Student: What is the target, and where does the binder sit on it?

Tutor: It is a DUF4280 domain-containing protein from Eubacteriales, possibly just one domain of it. The binder, a nanobody, is modelled against a patch of loops and strands where hydrophobic side chains lie among positively charged ones.

Student: Here is the target sequence: MEKNIRDGAIIYCTLGTCKSKLIIPKEKNARINGEGQAVISDNVVGVNITNFCSCTRSSPPIPCTPLIILKWQLADKKHKIEGELAILDKCILPCLNGGIIKIEKSGQIKE

And here is the starting nanobody: EVQLVESGGGLVQAGGSLRLSCVASGITISNDAMAWYRQPPGNERDWVATIDREGTFYADSVKGRFTVSRDNAKNTLYLQMNSLEPEDTATYYCWDMLNEIWGQGTLVTVSS

Backbone model:
Amino acid sequence: MEKNIRDGAIIYCTLGTCKSKLIIPKEKNARINGEGQAVISDNVVGVNITNFCSCTRSSPPIPCTPLIILKWQLADKKHKIEGELAILDKCILPCLNGGIIKIEKSGQIKE
Amino acid sequence: EVQLVESGGGLVQAGGSLRLSCVASGITISNDAMAWYRQPPGNERDWVATIDREGTFYADSVKGRFTVSRDNAKNTLYLQMNSLEPEDTATYYCWDMLNEIWGQGTLVTVSS
């Protein structure tokens, strides 16, 4: 079974030069053991997504400025939190600069 | 082998229309997040339009003039380009975001 994703999950971009954390604000979503659980709309730059240092779409690399308009993809239609699809470790988030954001670690404690 | 092949490019006068096709083989694209990009001569590749399960999205520079769509029976993504301007001159690429596959591109030239 694929793992649910929560606040503090480790994410990376296929064109990024560093990893980042997925941020789920305390006030926003349902909790797993007191930690926020991610849903497909947790795709907002400056809220949920920061950056991945530099972007290798250019040579030499340029600063990463994610351009995200889609929700997280590949969610299971049956796996919902308060009516919205949950993010699973298989899910991806396309960046329109040509990179794909993926999940490395789910953020679940003791897993 | 998985491939995306663009076609429909060519020379057109300003104000004209073209429809680009992106035919997929080796995969079914019918619910994938897909996009069109373009690379003007001497410039970087720019996003044009995106389609996923929930809707369609467009760059400001093409909004109202271009329409992205797909025909699941033909396993094909389309870009209908109307009211073309010389600034639309570029090589156009399709991208399957879920399979991470790019097409080879089709050249569109818009003359004044």
């Amino acid at each position: 079974m694929e793992k649910n994703i929560r606040d503090g999950a480790i994410i990376y971009c296929t064109l990024g030069t560093c990893k980042s954390k997925l941020i789920i604000p305390k006030e926003k979503n349902a909790r797993i053991n007191g930690e926020g659980q991610a849903v497909i709309s947790d795709n907002v730059v400056g809220v949920n997504i920061t950056n991945f240092c530099s972007c290798t779409r250019s040579s030499p690399p340029i600063p990463c400025t994610p351009l995200i308009i889609l929700k997280w993809q590949l969610a299971d239609k049956k796996h919902k939190i308060e009516g919205e699809l949950a993010i699973l470790d298989k899910c991806i988030l396309p960046c329109l600069n040509g990179g794909i954001i993926k999940i490395e670690k789910s953020g679940q404690i003791k897993e | 082998e998985v491939q995306l092949v663009e076609s429909g490019g060519g020379l057109v006068q300003a104000g004209g229309s073209l429809r680009l096709s992106c035919v997929a083989s080796g995969i079914t694209i019918s619910n994938d997040a897909m996009a069109w990009y373009r690379q003007p001569p001497g410039n970087e590749r720019d996003w044009v339009a995106t389609i996923d399960r929930e809707g369609t999205f467009y760059a400001d520079s093409v909004k109202g003039r271009f329409t992205v769509s797909r025909d699941n029976a033909k396993n094909t993504l389309y870009l209908q380009m109307n009211s073309l301007e010389p600034e639309d001159t570029a090589t156009y690429y399709c991208w399957d975001m879920l399979n991470e596959i790019w097409g080879q591109g089709t050249l569109v030239t818009v003359s004044s």

How should I read the positions and outcomes?

Tutor: Numbering runs sequentially along each chain, not by an antibody scheme. All structures and outcomes here are computed predictions, with nothing measured in a lab. Each step makes a mutation in the reference, the best design so far, and is compared with it.

Student: What does D52E do, in the nanobody's CDR2?

Tutor: It is predicted to impair binding severely. D52 rests against the target's L70, whereas the glutamate variant has no reliable placement on the target. The charge is unchanged, so the extra length may be the trouble.

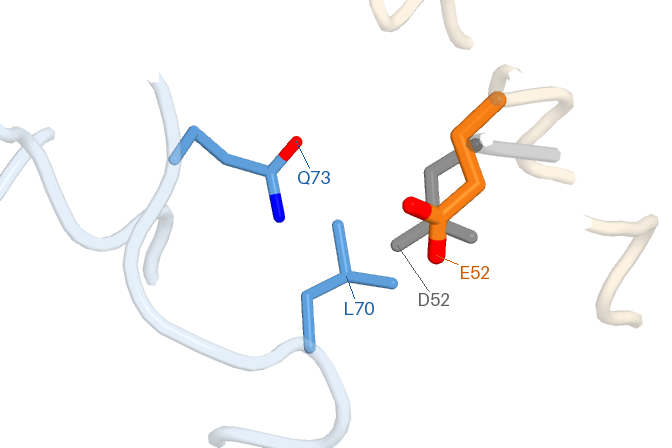
D52E is shown near L70 and Q73, with the old side chain in gray, the new one in orange and target residues in blue. These views use one predicted model apiece and draw its polar contacts as dashes; a bond that most other predictions lack is treated as absent in the text.

Student: What about A33T, in CDR1?

Tutor: That ranks far lower. A33 touches the target's Q73, and with threonine the binding arrangement becomes uncertain. A branched side chain may need more room than this spot offers.

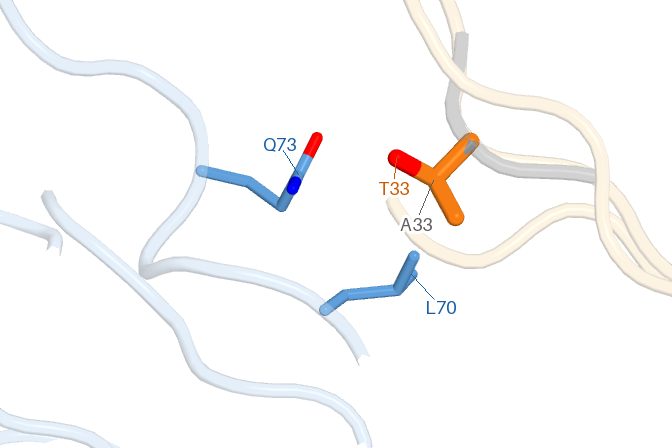
A33T is laid onto the earlier design's pose, beside target L70 and Q73.

Student: And D52G?

Tutor: It is expected to hurt badly. Glycine removes the side chain that meets target L70 and loosens the backbone, and no dependable complex emerges. Shortening this residue does not rescue it, so length alone is not the explanation.

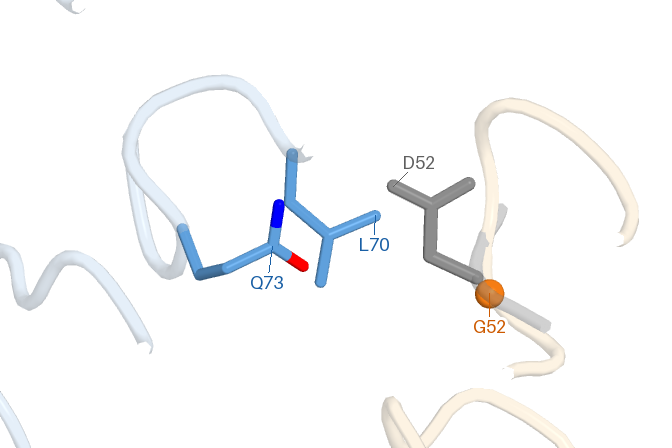
D52G is shown with target L70 and Q73.

Student: How does R53D fare, also in CDR2?

Tutor: It is predicted to improve binding. R53 puts a positive charge close to the target's positive K77, while aspartate forms a salt bridge with that lysine. Turning repulsion into attraction probably explains the gain, even though binder E54 loses its salt bridge to target K71 and binder M97 loses touch with target L70. R53D enters the reference.

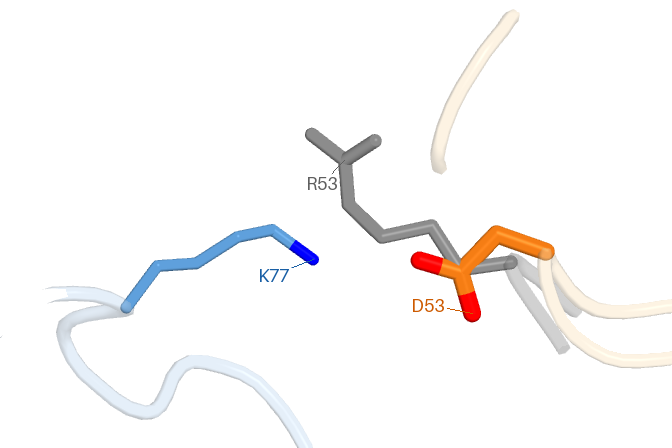
R53D is shown with target K77.

Student: What happens with F57L, further along CDR2?

Tutor: The variant is predicted to bind much more weakly. The binder's F57 lies across target I69 and L70, but leucine reaches only L70, and binder D52 loses its own L70 contact. Leucine is hydrophobic too, yet seems unable to cover what the flat ring covers.

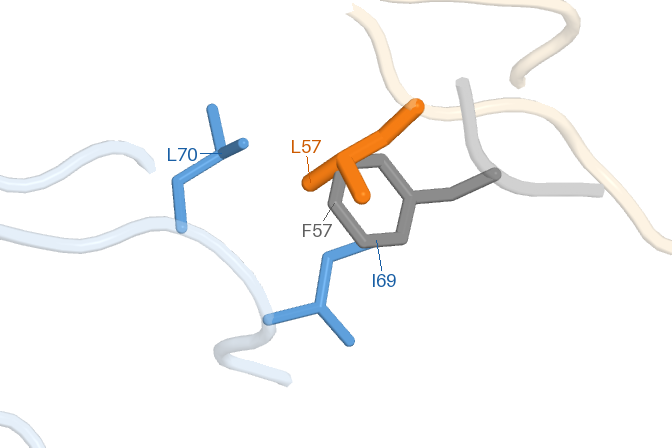
F57L is shown with target I69 and L70.

Student: And M97D, in CDR3?

Tutor: It is predicted to be very damaging. M97 sits against the target's P94. The nanobody now docks differently, with aspartate against target L70 and K71 and hydrogen bonding to K71 through backbone atoms. New hydrogen bonds need not mean a better design, and a charge may be unwelcome where methionine sat.

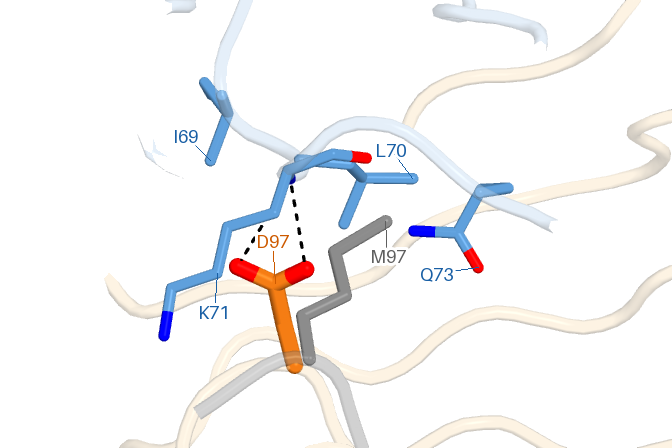
M97D is shown with target I69, L70, K71 and Q73, the old binder laid onto the new pose.

Student: What does F57M give?

Tutor: A far lower rank. Methionine touches both target I69 and L70, as phenylalanine does, but binder D52 again loses contact with L70. Since both replacements share that loss, the rigid ring may help hold its neighbors in place.

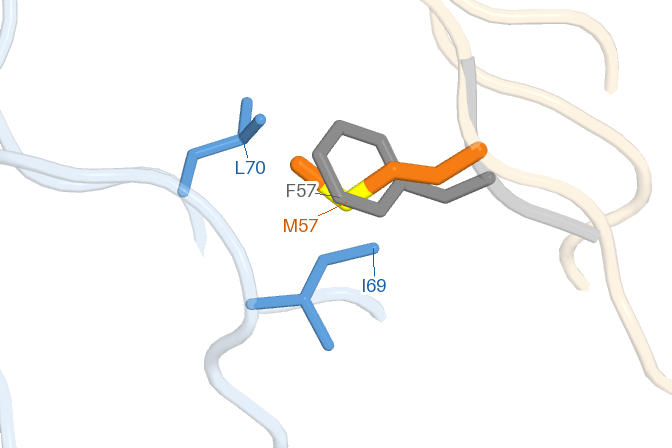
F57M is shown with target I69 and L70.

Student: How about W95H, in CDR3?

Tutor: It is expected to hurt, though less drastically. The binder's W95 lies against target G98 and I100, while histidine makes no lasting contact, and binder D52 slips from target L70. Glycine leaves a strand's surface exposed to a broad ring, and the smaller, more polar histidine probably cannot span it.

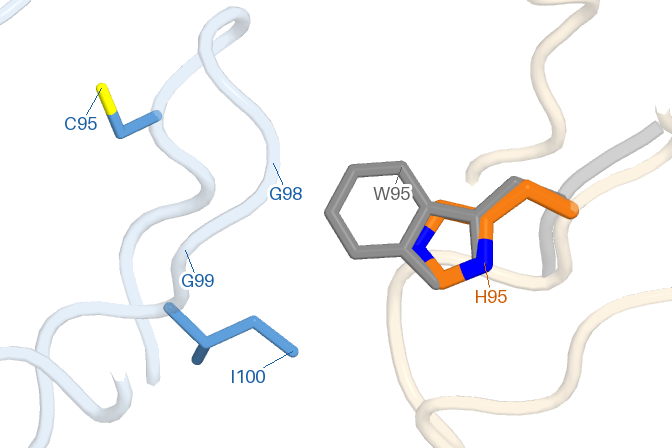
W95H is shown with target C95, G98, G99 and I100.

Student: What is the outcome for M97V?

Tutor: It is predicted to impair binding greatly. Methionine reaches target P94, but with valine the complex is unresolved. Staying hydrophobic is not enough, and the long, flexible chain may be what fits.

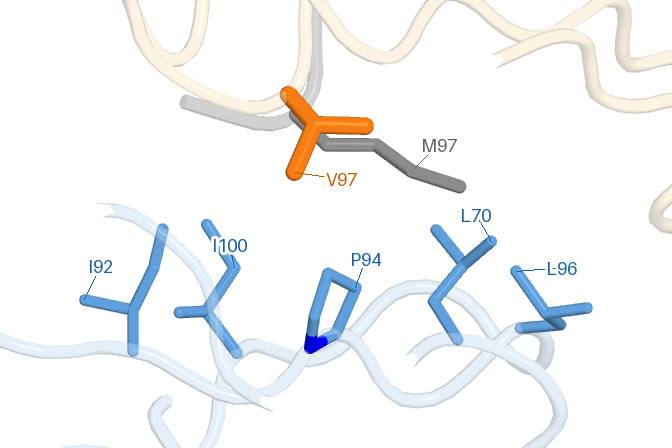
M97V is shown with target L70, I92, P94, L96 and I100.

Student: And T50E, in CDR2?

Tutor: That ranks far below the reference. T50 contacts the target's L70, and the glutamate variant has no trustworthy docking. Burying a charge beside leucine would be costly, which is a plausible cause.

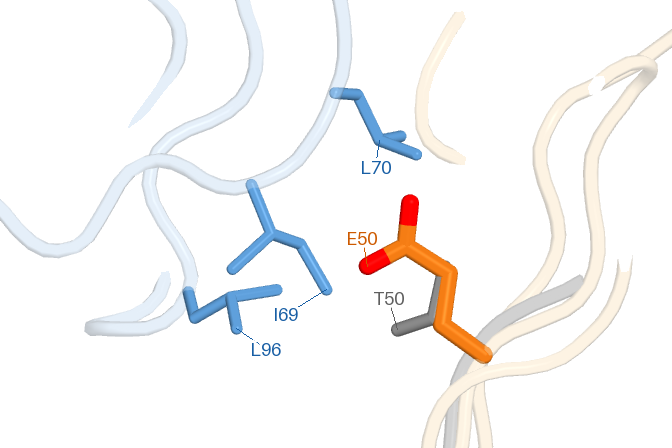
T50E is laid onto the earlier design's pose, near target I69, L70 and L96.

Student: What does A33L do?

Tutor: It is predicted to be highly damaging. In the current reference, A33 only grazes target L70 and Q73, and leucine leaves the nanobody without a clear position. A light contact does not necessarily mean there is space to fill.

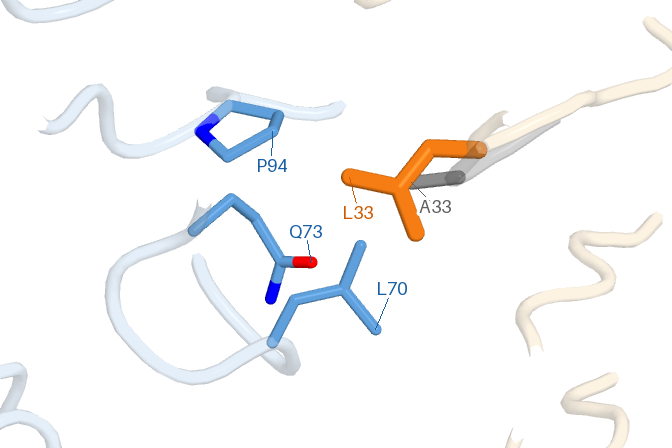
A33L is shown with target L70, Q73 and P94.

Student: What about T50N?

Tutor: It is predicted to bind far more weakly. Threonine's contact with target L70 gives way to an uncertain complex. Asparagine is neutral, so charge alone cannot explain both results here. Like glutamate, it has a polar tip and lacks threonine's branching methyl group.

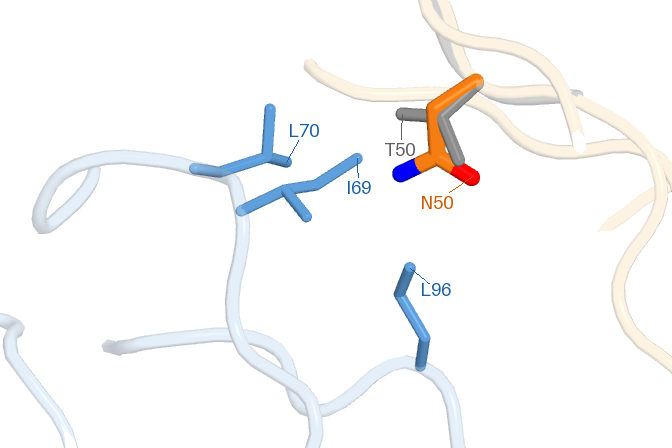
T50N is laid onto the earlier design's pose, near target I69, L70 and L96.

Student: And A33H?

Tutor: It is expected to hurt a great deal. Alanine's faint contact with target L70 and Q73 is replaced by no credible arrangement at all. Threonine, leucine and histidine differ chemically but are all larger than alanine, which points to crowding.

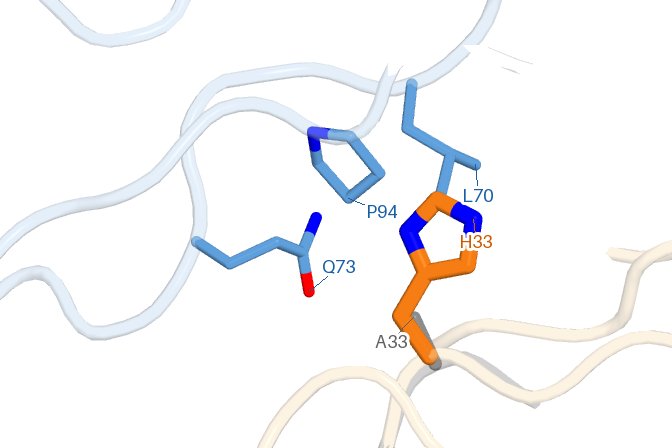
A33H is laid onto the earlier design's pose, beside target L70, Q73 and P94.

Student: How does D52E fare now that the reference carries R53D?

Tutor: Again it ranks far lower. This time the complex is resolved, and glutamate touches target L70 just as aspartate does. The contacts do not explain the drop.

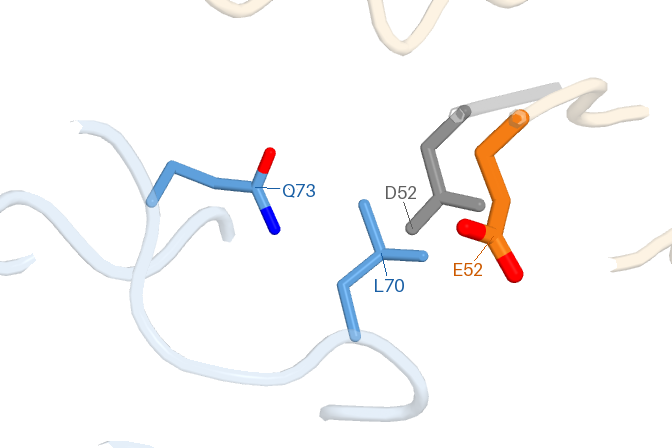
D52E in the R53D background is shown with target L70 and Q73.

Student: What does D52M give?

Tutor: It is predicted to impair binding sharply. Methionine might seem a natural partner for target L70, which aspartate touches, yet the variant has no reliable placement. With glutamate and glycine also disfavored, aspartate's particular shape and charge may matter together, perhaps in organizing the loop.

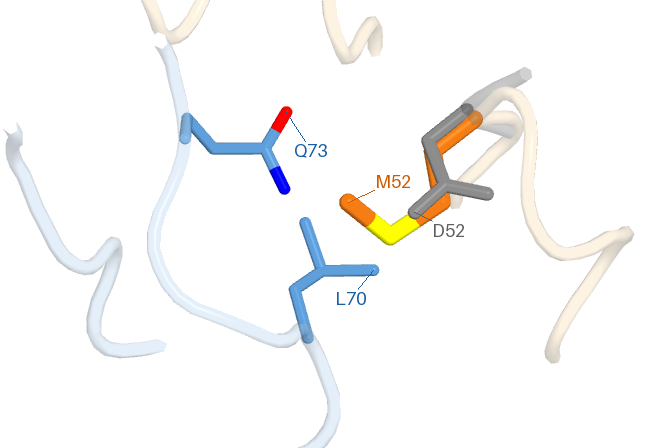
D52M is laid onto the earlier design's pose, beside target L70 and Q73.

Student: What happens with L98F, in CDR3?

Tutor: It is predicted to be severely damaging. The binder's L98 nestles against target Q73 and I92, and phenylalanine leaves the docking in doubt. The ring may be too bulky for this spot.

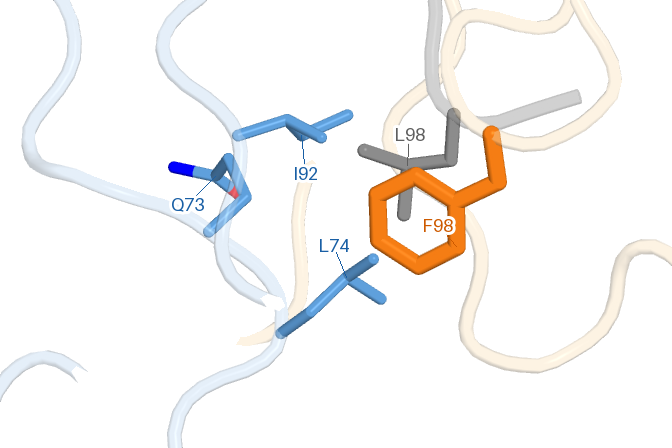
L98F is shown with target Q73, L74 and I92.

Student: And L98I?

Tutor: That is predicted to be advantageous. Leucine meets target Q73 and I92, whereas isoleucine meets Q73 and L74. The volume is the same but the branch lies nearer the backbone, which seems to suit this surface better. L98I joins R53D in the reference.

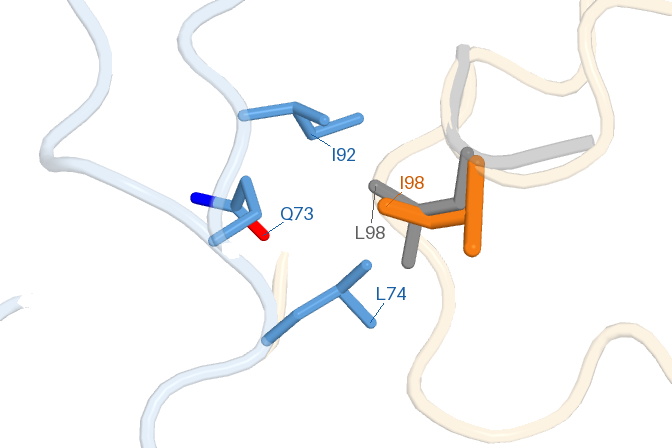
L98I is shown with target Q73, L74 and I92.

Student: What does T50I do?

Tutor: The variant is predicted to bind more tightly. Threonine touches target L70, and isoleucine keeps that contact while also reaching target L96. It preserves threonine's branching and swaps the hydroxyl for hydrocarbon. A preference for a branched, nonpolar group would also fit the glutamate and asparagine results. T50I is carried forward.

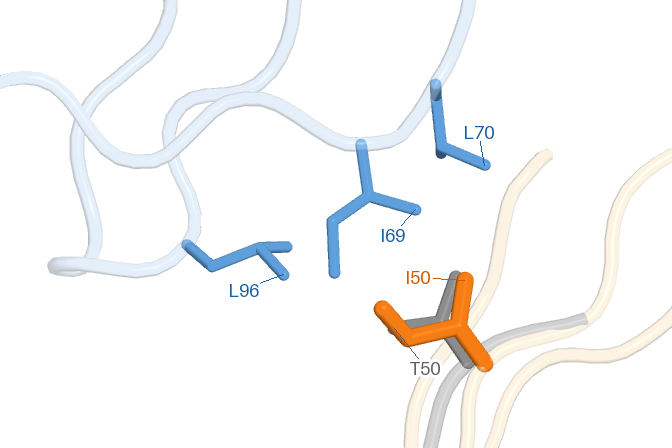
T50I is shown with target I69, L70 and L96.

Student: And M97G?

Tutor: It ranks much lower. Methionine's contact with target P94 dwindles to glycine merely brushing target I92, P94 and I100. Binder W95 gains contact with P94 and loses target G98, as if shifting toward the gap. Aspartate, valine and glycine all lack methionine's nonpolar reach.

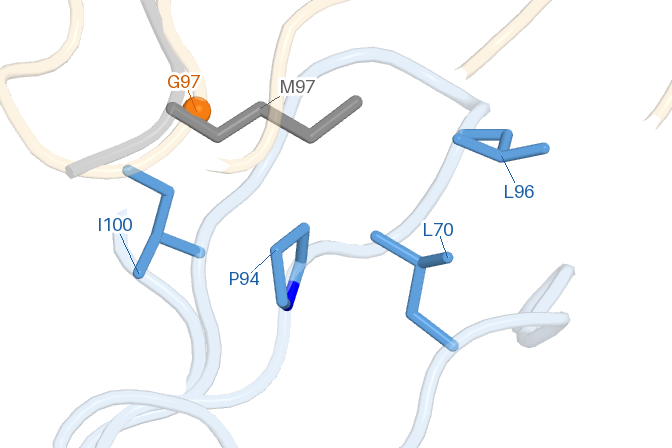
M97G is shown with target L70, P94, L96 and I100.

Student: Which design is best overall?

Tutor: The one carrying T50I, R53D and L98I: EVQLVESGGGLVQAGGSLRLSCVASGITISNDAMAWYRQPPGNERDWVAIIDDEGTFYADSVKGRFTVSRDNAKNTLYLQMNSLEPEDTATYYCWDMINEIWGQGTLVTVSS

It ranks far higher than the start, and its interface is predicted with confidence. In this complex, binder E54 again pairs with target K71, and binder I98 touches target I92 as well as Q73 and L74.

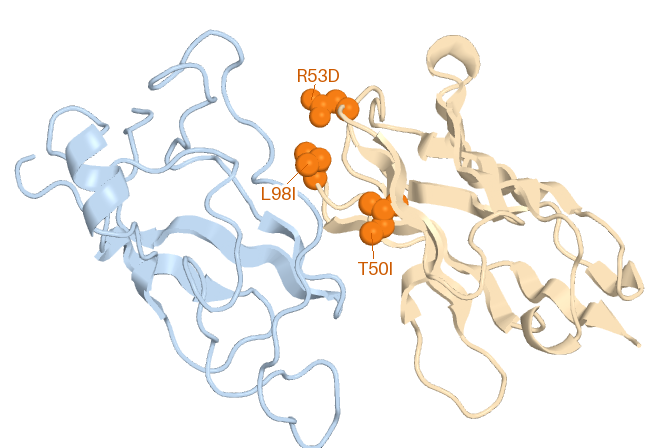
The whole final complex is shown with the target in pale blue, the binder in pale orange and the side chains that differ from the start as orange spheres.

Student: So what does this target want from a binder?

Tutor: The predictions favor closely fitted hydrophobic contacts. On the binder, that means branched, nonpolar I50 against target L70 and L96, and aromatic F57 over target I69 and L70. In CDR3, it means broad W95 on target G98 and I100, long M97 against target P94, and isoleucine at 98 beside target Q73, L74 and I92. Framework W47 meets target I69 and L96, and framework Y37 touches L96 and hydrogen bonds to its backbone, though neither is varied here.

Around these contacts, the predictions favor acidic residues facing the target's positive charges. Binder D53 pairs with target K77, E54 with K71, E100 with K102 and framework E44 with R57, although only position 53 is tested.

They also favor keeping binder position 33 as small as alanine and leaving aspartate at 52. The things to avoid on the binder are a positive charge at 53, glutamate or asparagine at 50, a bulky ring at 98, a shorter side chain at 97, and giving up the large rings at 57 and 95.